# Designing a minibinder against a DUF2247 domain

The site on this target, a DUF2247 domain-containing protein from Bacilli, posed a problem of mixed chemistry. Its helices displayed leucine, isoleucine and phenylalanine side chains, while the adjoining loops carried several carboxylates, so a binder had to accommodate greasy and charged surfaces side by side. All the structures described here were predicted, and every judgement about binding was computed from them rather than measured.

Target sequence: MSKKYDFFEFSQAKIKWTWQELLFGMEDKIIGREDIINYATHILNEGILGFDLVLKVAIADEYEDILPYIHELINLETFEGNSIIQDKWRYVILKELHNKKSDYDNFNEKVEEIYADFDYPEDMAGFIGYMPSIDGKSMEESWQEYLNKAKENFKSI

Starting binder, 82 residues: SKEEAEAMALALIPLAREIKRLLRTGEMTDAEAADELYDFLVPRLPDPEFEDDIERTHRLARDGRFDDAVIEAYLAFLLAAR

Computed backbone of the complex, before any changes:
Amino acid sequence: MSKKYDFFEFSQAKIKWTWQELLFGMEDKIIGREDIINYATHILNEGILGFDLVLKVAIADEYEDILPYIHELINLETFEGNSIIQDKWRYVILKELHNKKSDYDNFNEKVEEIYADFDYPEDMAGFIGYMPSIDGKSMEESWQEYLNKAKENFKSI
Amino acid sequence: SKEEAEAMALALIPLAREIKRLLRTGEMTDAEAADELYDFLVPRLPDPEFEDDIERTHRLARDGRFDDAVIEAYLAFLLAAR
Repeated sequence: MSKKYDFFEFSQAKIKWTWQELLFGMEDKIIGREDIINYATHILNEGILGFDLVLKVAIADEYEDILPYIHELINLETFEGNSIIQDKWRYVILKELHNKKSDYDNFNEKVEEIYADFDYPEDMAGFIGYMPSIDGKSMEESWQEYLNKAKENFKSI
Repeated sequence: SKEEAEAMALALIPLAREIKRLLRTGEMTDAEAADELYDFLVPRLPDPEFEDDIERTHRLARDGRFDDAVIEAYLAFLLAAR
């Protein structure tokens, strides 16, 4: 089964994820099972909470169900609201797409797909190709405003 | 060194995944799995004081008690590097 966003490459070393966030990403098809296993392998060197459960994920063979281990790991975490989880995924996806904007003739179509997939968030309106300009800002100015604000929002998480 | 211990621990993880797959399919016995991990671990031990613990773990794993706890113990021994 293919991932939702073909441009998106999950990087284990760049961003710290909670297990709640990883579960959402897998269920929403942003990432695959092997992305989660590779993440678990990578973080084992950091002295983590739930080491034995993370190890079980990392060494899972292709027939093993990792969902029970992920749910136990989530039980060790502080609750995180679904809107915060979705906003973090949307930011990470949009940031990577924007970094790759010169790679795609259909860049605007990809942005519009994300916009629809996340239920038309208001903070994207300034860089949606079929929308009128907002407050005279260029599309790139609206992109930078979004990216800078989202960066600050997720810097401390 | 710490970097060498971490690299060896990361090498253990894919080996452990493959051994678990072979155990599940019946292509490997508990004794063979235990011997494979032992042969990986012994030349890479950071501290010889763990030899008795490793021998005990190896015997238990060979006798049909191979499970994730064996892998966890071996990972802990590798990460004990100074």

The starting binder faced the target with helices 1 and 4. On helix 1, I13 lay against target T41, A58 and I59, while R17, K20 and R24 formed salt bridges with target E34, E64 and D61, respectively. On helix 4, D68, I71, E72 and L75 covered target K56, I59, L55 and F51. Each design was made from the best sequence so far, here called the parent sequence.

1. Against the target, the L22E variant was predicted to perform on par with the parent sequence. Neither leucine nor glutamate at this helix 1 position made a lasting contact with the target, which probably explains why so different a side chain was tolerated. The change was not kept.

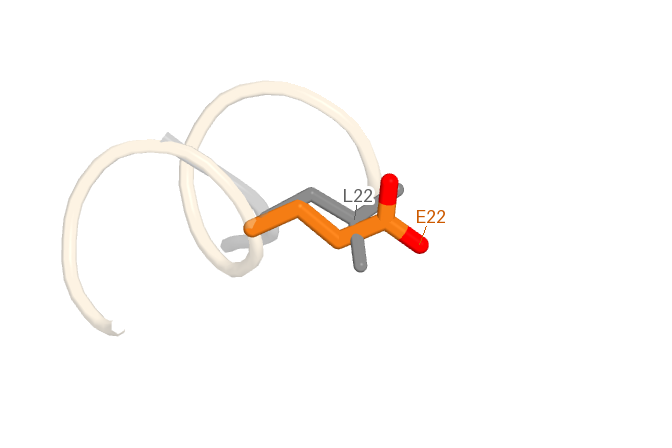
Binder change L22E, with no target residue near enough to draw; close-ups show the old side chain in gray, the new one in orange and target residues in blue. The close-ups each come from a single predicted structure, whose polar contacts are dashed; the text counts only contacts that most of the models share.

2. Put simply, I13D/K20L made the modelled binder stick far less tightly. In the parent, I13 had covered target T41, A58 and I59, and K20 had lain along target I59, hydrogen bonding to its backbone and pairing with E64. The variant could not be placed reliably on the target. Putting a carboxylate against a largely nonpolar patch and removing a salt bridge could both have been costly, but their effects could not be separated. Both changes were dropped.

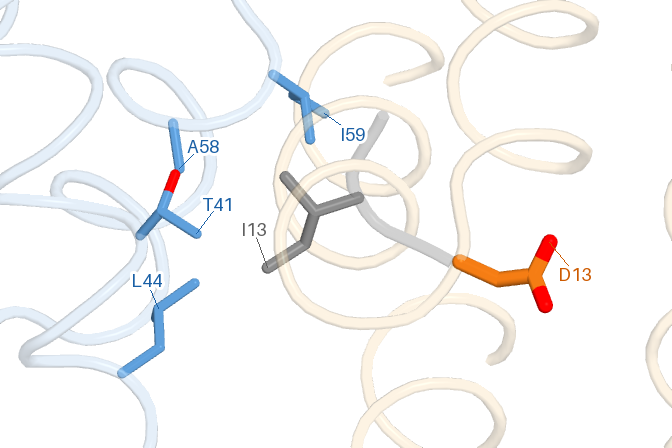
I13D, with the variant laid onto the earlier design's pose, beside target T41, L44, A58 and I59.

3. The binder bearing A9K/E18R was predicted to stick far better than the parent sequence. On helix 1, A9 had made no stable contact, whereas K9 reached the backbone of target T41, H42 and L44 with hydrogen bonds and rested against L44. A lysine ammonium group suits the carbonyls exposed where a helix ends. Position 18 stayed out of the interface, making K9 the likelier contributor, although it was not tested alone. Binder R21 also gained a salt bridge with target E62, and binder L10 moved from target T41 to H42. This design became the parent.

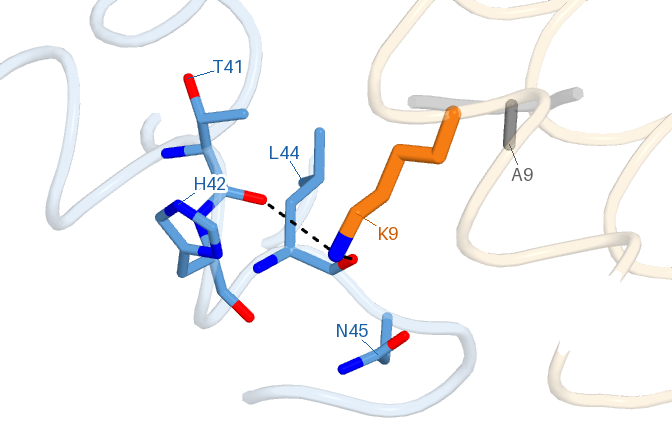
A9K beside target T41, H42, L44 and N45.

4. Against the target, the L78E variant performed better than the parent sequence in the predictions. L78, on helix 4, had not engaged the target, but E78 lay against target E46, a meeting of like charges that hardly explains a gain. The whole binder shifted, however. Its R17 now hydrogen bonded to target T41 and the backbone of A58, and its R24 reached target E64, while its K9 lost the backbone hydrogen bonds. The benefit may have come from this new seating. L78E was carried forward.

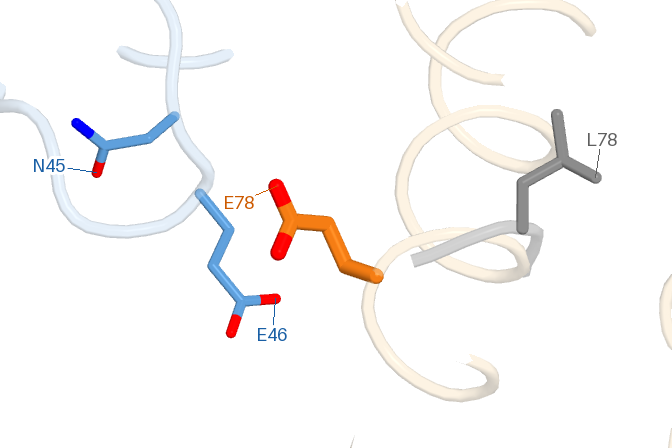
L78E, with the old binder laid onto the new pose, near target N45 and E46.

5. V70F made the binder stick less tightly, according to the calculation. In the parent, V70 on helix 4 touched target I59. Phenylalanine reached both L55 and I59, but binder D67 lost its contact with target K56, and binder E78 parted from target E46. The ring was chemically suited to this patch, so its bulk was the likely problem, perhaps propping the helix away from its other partners. Valine stayed.

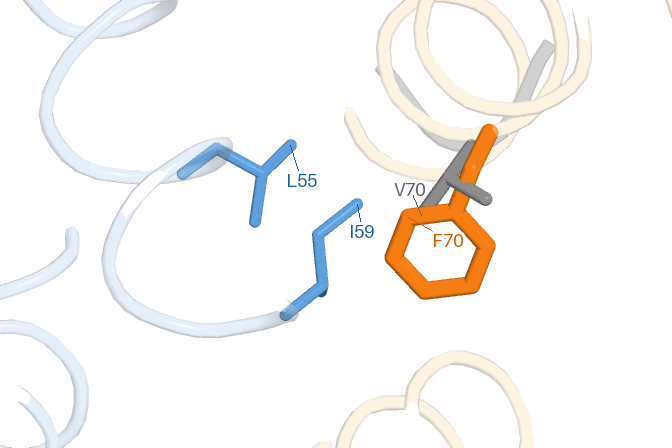
V70F beside target L55 and I59.

6. The binder bearing R17L was computed to stick far worse than the parent sequence. Leucine preserved the contact between this helix 1 position and target I59, but could not replace the arginine's hydrogen bonds to target T41 and the A58 backbone. Binder R24 also lost touch with target E64. Since this was a single change, it suggested that the polar head of R17 supplied something that nonpolar contact alone could not. Arginine was retained.

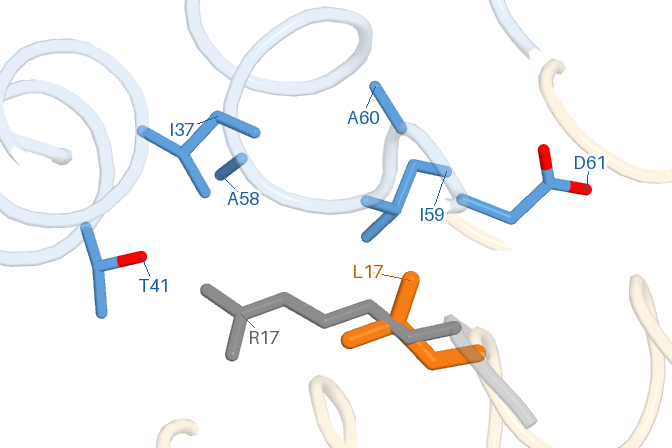
R17L among target I37, T41, A58, I59, A60 and D61.

7. Against the target, the R21D/D67N variant was predicted to perform worse than the parent sequence. On helix 1, R21 had paired with target E62. Aspartate found a hydrogen bond to the E62 backbone but brought negative charge close to target D61 and E62. On helix 4, N67 still touched target K56 and removed a like-charge approach to E64, but gave up contact with I59. Binder R17 also traded its hydrogen bonds for a salt bridge with target E34, close to the positive R33. Repulsion from the acidic loop was a plausible cause, though neither change was isolated, and neither was kept.

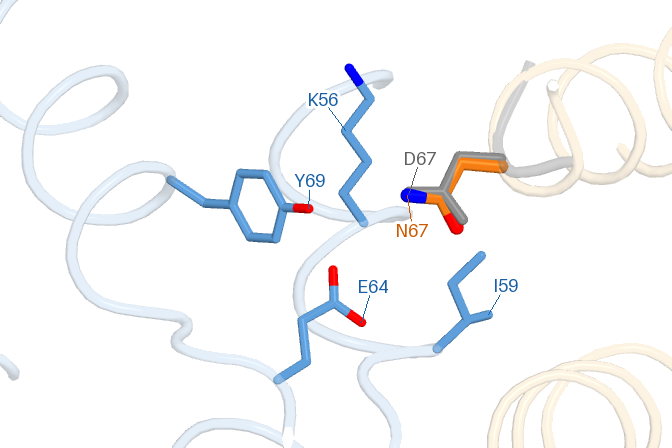
D67N beside target K56, I59, E64 and Y69.

8. Put simply, T57I left the binder's predicted grip about as it was. This position lay on helix 3, and neither threonine nor isoleucine engaged the target consistently, so the added hydrophobic surface apparently had nothing to offer the interface. The parent sequence was unchanged.

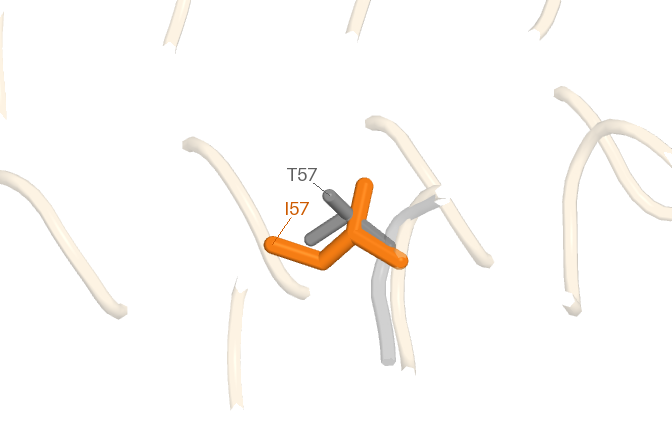
T57I, with no target residue close enough to be shown.

9. The binder bearing R17D/R21K was expected from its model to stick far worse than the parent sequence. No trustworthy binding arrangement emerged, so there were no new contacts to read. The parent's R17 had bonded to target T41 and the A58 backbone while lying against I59, and its R21 had paired with target E62. Lysine conserves the positive charge, whereas aspartate is short and cannot donate arginine's hydrogen bonds. That, with design 6, pointed toward R17D as the main cause. The pair was discarded.

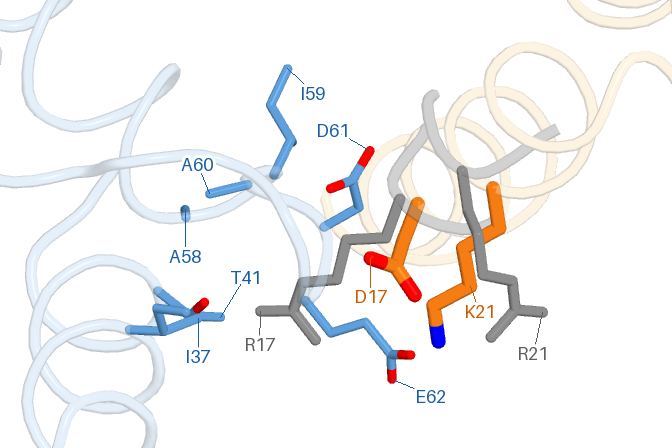
R17D/R21K with target I37, T41 and the stretch from A58 to E62.

10. Against the target, the P14Y/D53S variant was computed to outperform the parent sequence. Neither position 14 on helix 1 nor position 53 on helix 3 held a contact with the target, before or after. The gains appeared elsewhere: binder I13 met target T41, binder V70 met target L55, and binder Y74 hydrogen bonded to the backbone of target L44. Proline interrupts helical hydrogen bonding, so its removal may have let helix 1 settle better, but a contribution from D53S could not be excluded. Both changes entered the parent sequence.

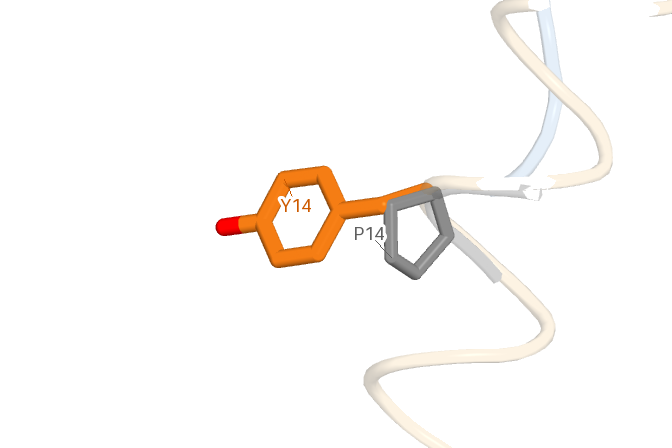
P14Y, with no target residue within drawing range.

11. R24P/Y74E made the binder hold the target far less tightly in the prediction. R24 on helix 1 had lain against target D61, Y63 and E64, with a salt bridge to D61, and proline kept none of this. Y74 on helix 4 had covered target L44, F51 and L55 and bonded to the L44 backbone, whereas glutamate touched only L55. Binder R21 lost its pairing with target E62 as well. The loss of the loop contacts, the loss of aromatic packing or a proline-distorted helix could each have contributed. Neither change was kept.

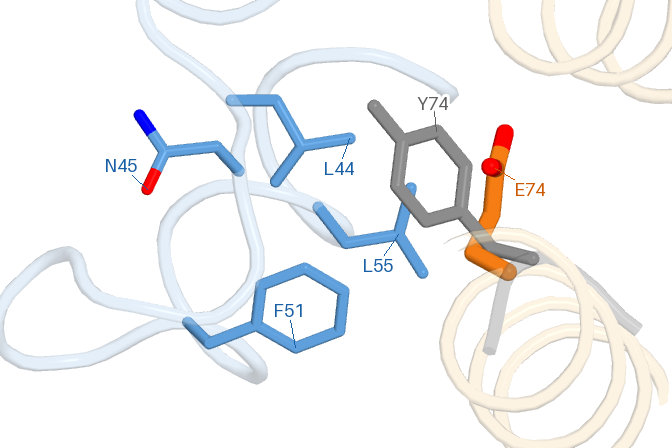
Y74E beside target L44, N45, F51 and L55.

12. The binder bearing R82V was predicted to stick about as well as the parent sequence. R82, in the binder's C-terminal loop, had formed a salt bridge with target E46, and valine made no lasting contact in its place. An ion pair at a chain end is often mobile and well solvated, which may be why this one was dispensable. The parent kept its arginine.

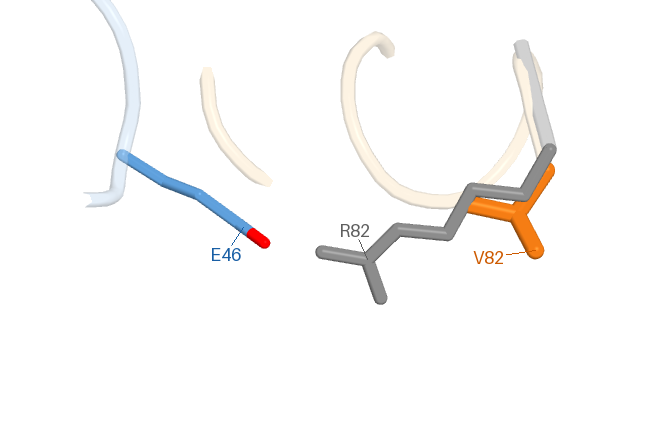
R82V near target E46.

13. Against the target, the modelled R21H variant performed roughly level with the parent sequence. Histidine gave up the salt bridge with target E62 and only grazed D61 and Y63, while binder K20 picked up a contact with target D61. Either the bridge was worth little or the new contact compensated. This suggested that the setback in design 7 involved more than simply losing that bridge. R21H was not adopted.

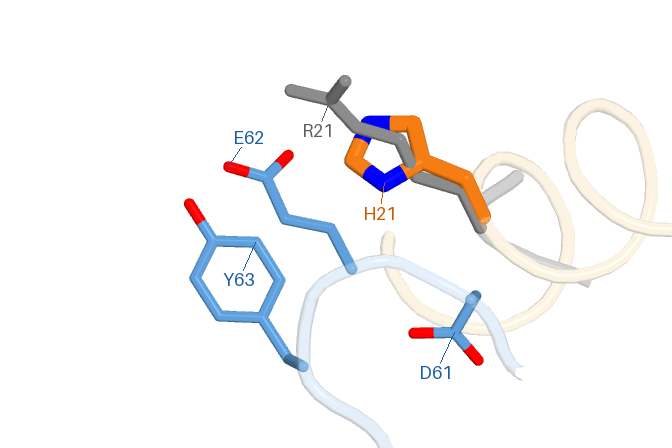
R21H beside target D61, E62 and Y63.

14. Put simply, R82K was predicted to leave the binder sticking just as before. Lysine at the chain end preserved the salt bridge with target E46, as one would expect from an exchange of positive residues. Since valine had done about equally well without the bridge, the position seemed to matter little. The parent sequence stood.

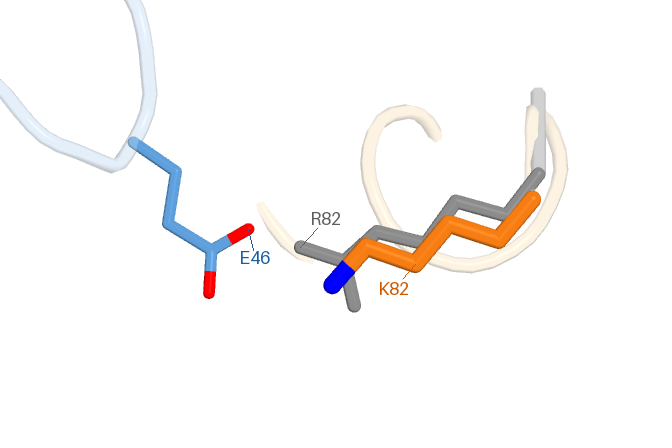
R82K beside target E46.

15. The binder bearing K20I/I71N was computed to stick far worse than the parent sequence. In the parent, K20 on helix 1 rested on target I59 and paired with E64, and I71 on helix 4 lay against target D52 and L55. The variant's position on the target was too uncertain to interpret. It had lost a charge on one helix and a hydrophobic side chain on the other, and either or both could have been responsible. The changes were rejected.

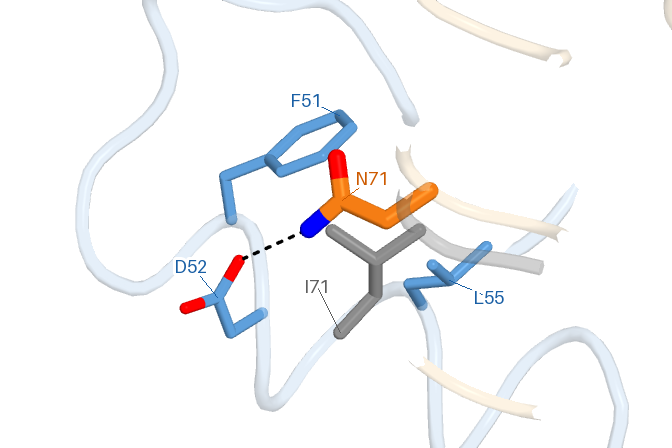
I71N with target F51, D52 and L55.

16. Against the target, the K20R variant fell short of the parent sequence in predicted performance. Arginine kept the contact with target I59 and the salt bridge with E64, and even added a hydrogen bond to the I59 backbone. Around it, though, binder R24 no longer lay against target E64, binder D67 left target I59, and binder R21 moved its packing from target E62 to D61. The larger head group may have crowded its neighbors, so conserving the charge was apparently not enough. Lysine stayed.

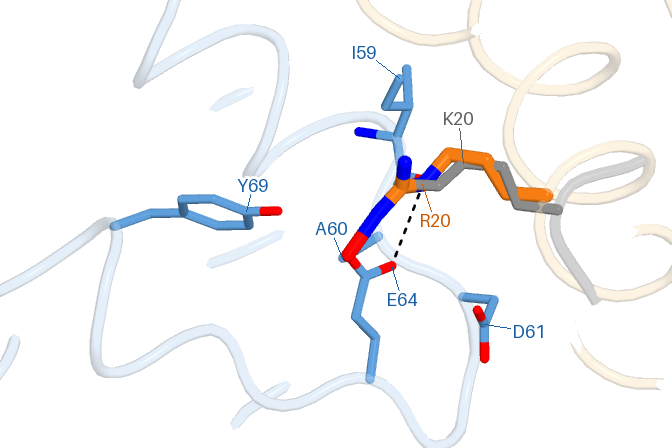
K20R among target I59, A60, D61, E64 and Y69.

17. R17I/E78R loosened the binder's predicted hold on the target. Like leucine before it, I17 touched target I59 but offered no hydrogen bonds to T41 or A58. R78 lay against target F51 and did not form the salt bridge with E46 that its charge might suggest. Binder I13 also lost target T41, and binder V70 lost target L55. The result was consistent with a need for R17, but the share due to E78R was unknown. Neither change went forward.

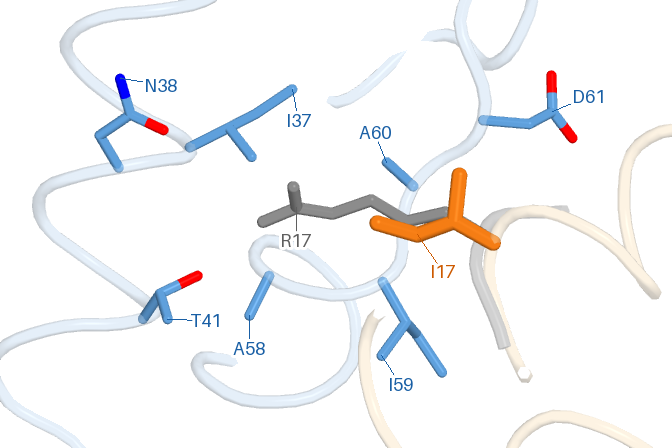
R17I among target I37, N38, T41 and the stretch from A58 to D61.

18. The binder bearing V70D was predicted to stick far worse than the parent sequence. Valine had sat against target L55 and I59, whereas aspartate held no contact, probably because stripping water from a carboxylate is costly on such a nonpolar surface. The binder shifted, with its R24 losing packing against target D61 and E64 and its D67 leaving target K56. Binder K9 regained its hydrogen bonds to the backbone of target T41, H42 and L44, but these evidently did not make up the loss. The change was dropped.

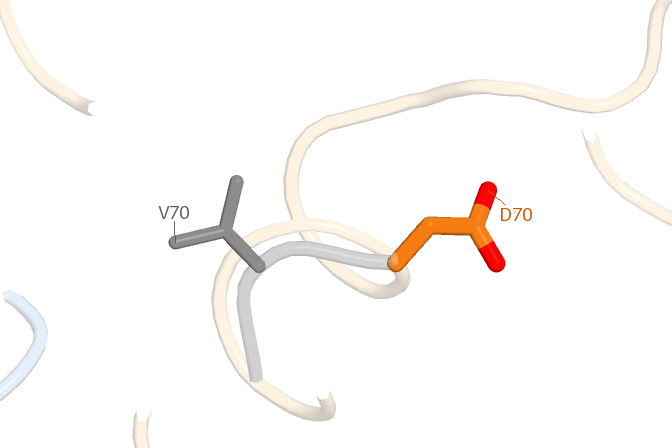
V70D, with the old binder laid onto the new pose and no target residue near enough to draw.

19. Against the target, the R21K variant was computed to perform on par with the parent sequence. Lysine reproduced both the packing and the salt bridge that arginine had made with target E62. Its harmlessness here strengthened the inference that R17D had caused the collapse in design 9, although the parent had changed in between. R21K was not carried forward.

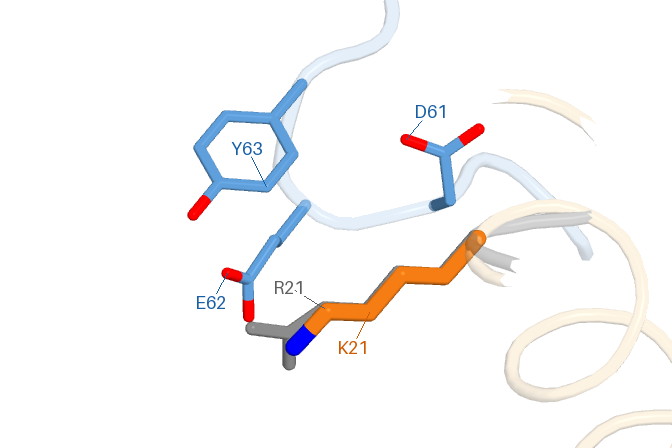
R21K beside target D61, E62 and Y63.

The best sequence overall was design 10, which carried A9K/P14Y/E18R/D53S/L78E. It was predicted to bind far better than the starting binder, and its interface was modelled with confidence.

Final sequence: SKEEAEAMKLALIYLARRIKRLLRTGEMTDAEAADELYDFLVPRLPDPEFEDSIERTHRLARDGRFDDAVIEAYLAFELAAR

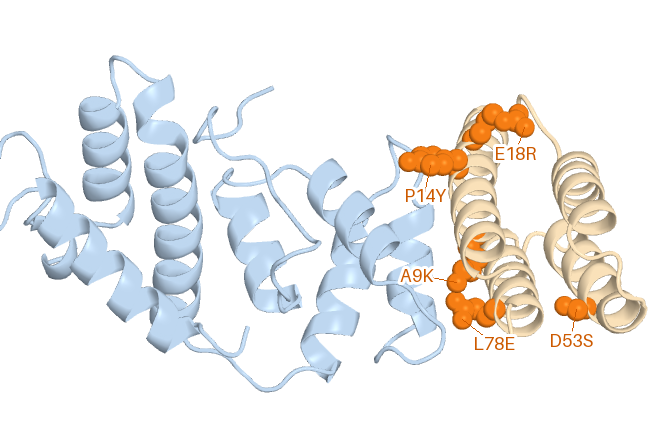
The whole final complex, with the target in pale blue, the binder in pale orange and the side chains that differ from the start as orange spheres.

All the retained changes fell at positions that had made no stable target contact beforehand, and each successful design also altered contacts made by other residues. The gains therefore seemed to come at least partly from seating the existing interface better. Only L78E was tested alone, and its own contact did not account for its benefit.

Over the target's nonpolar patch of L44, F51, L55 and I59, the predictions favored a closely fitted hydrophobic face. Binder I13 and A16 supplied this on helix 1, and V70, I71, Y74 and L75 on helix 4, with the tyrosine adding a hydrogen bond to the target backbone. The clearest evidence was at position 70, where compact valine was preferred to a bulky ring and strongly preferred to a carboxylate. Polar or charged replacements at 13, 71 and 74 also appeared in much poorer designs, though always with a second change.

Along the polar edge and the target's acidic loop from D61 to E64, the predictions favored particular basic residues on binder helix 1: arginine at 17 to hydrogen bond with target T41 and the A58 backbone, lysine rather than arginine at 20 to pair with target E64, and probably arginine at 24 to pair with target D61. Binder positions 21 and 82 were more forgiving, and each could lose its salt bridge at little predicted cost. The models argued against replacing R17 with an aliphatic or acidic residue and against bulk or negative charge at 70, and, less certainly, against an acid at 21 or a proline in helix 1.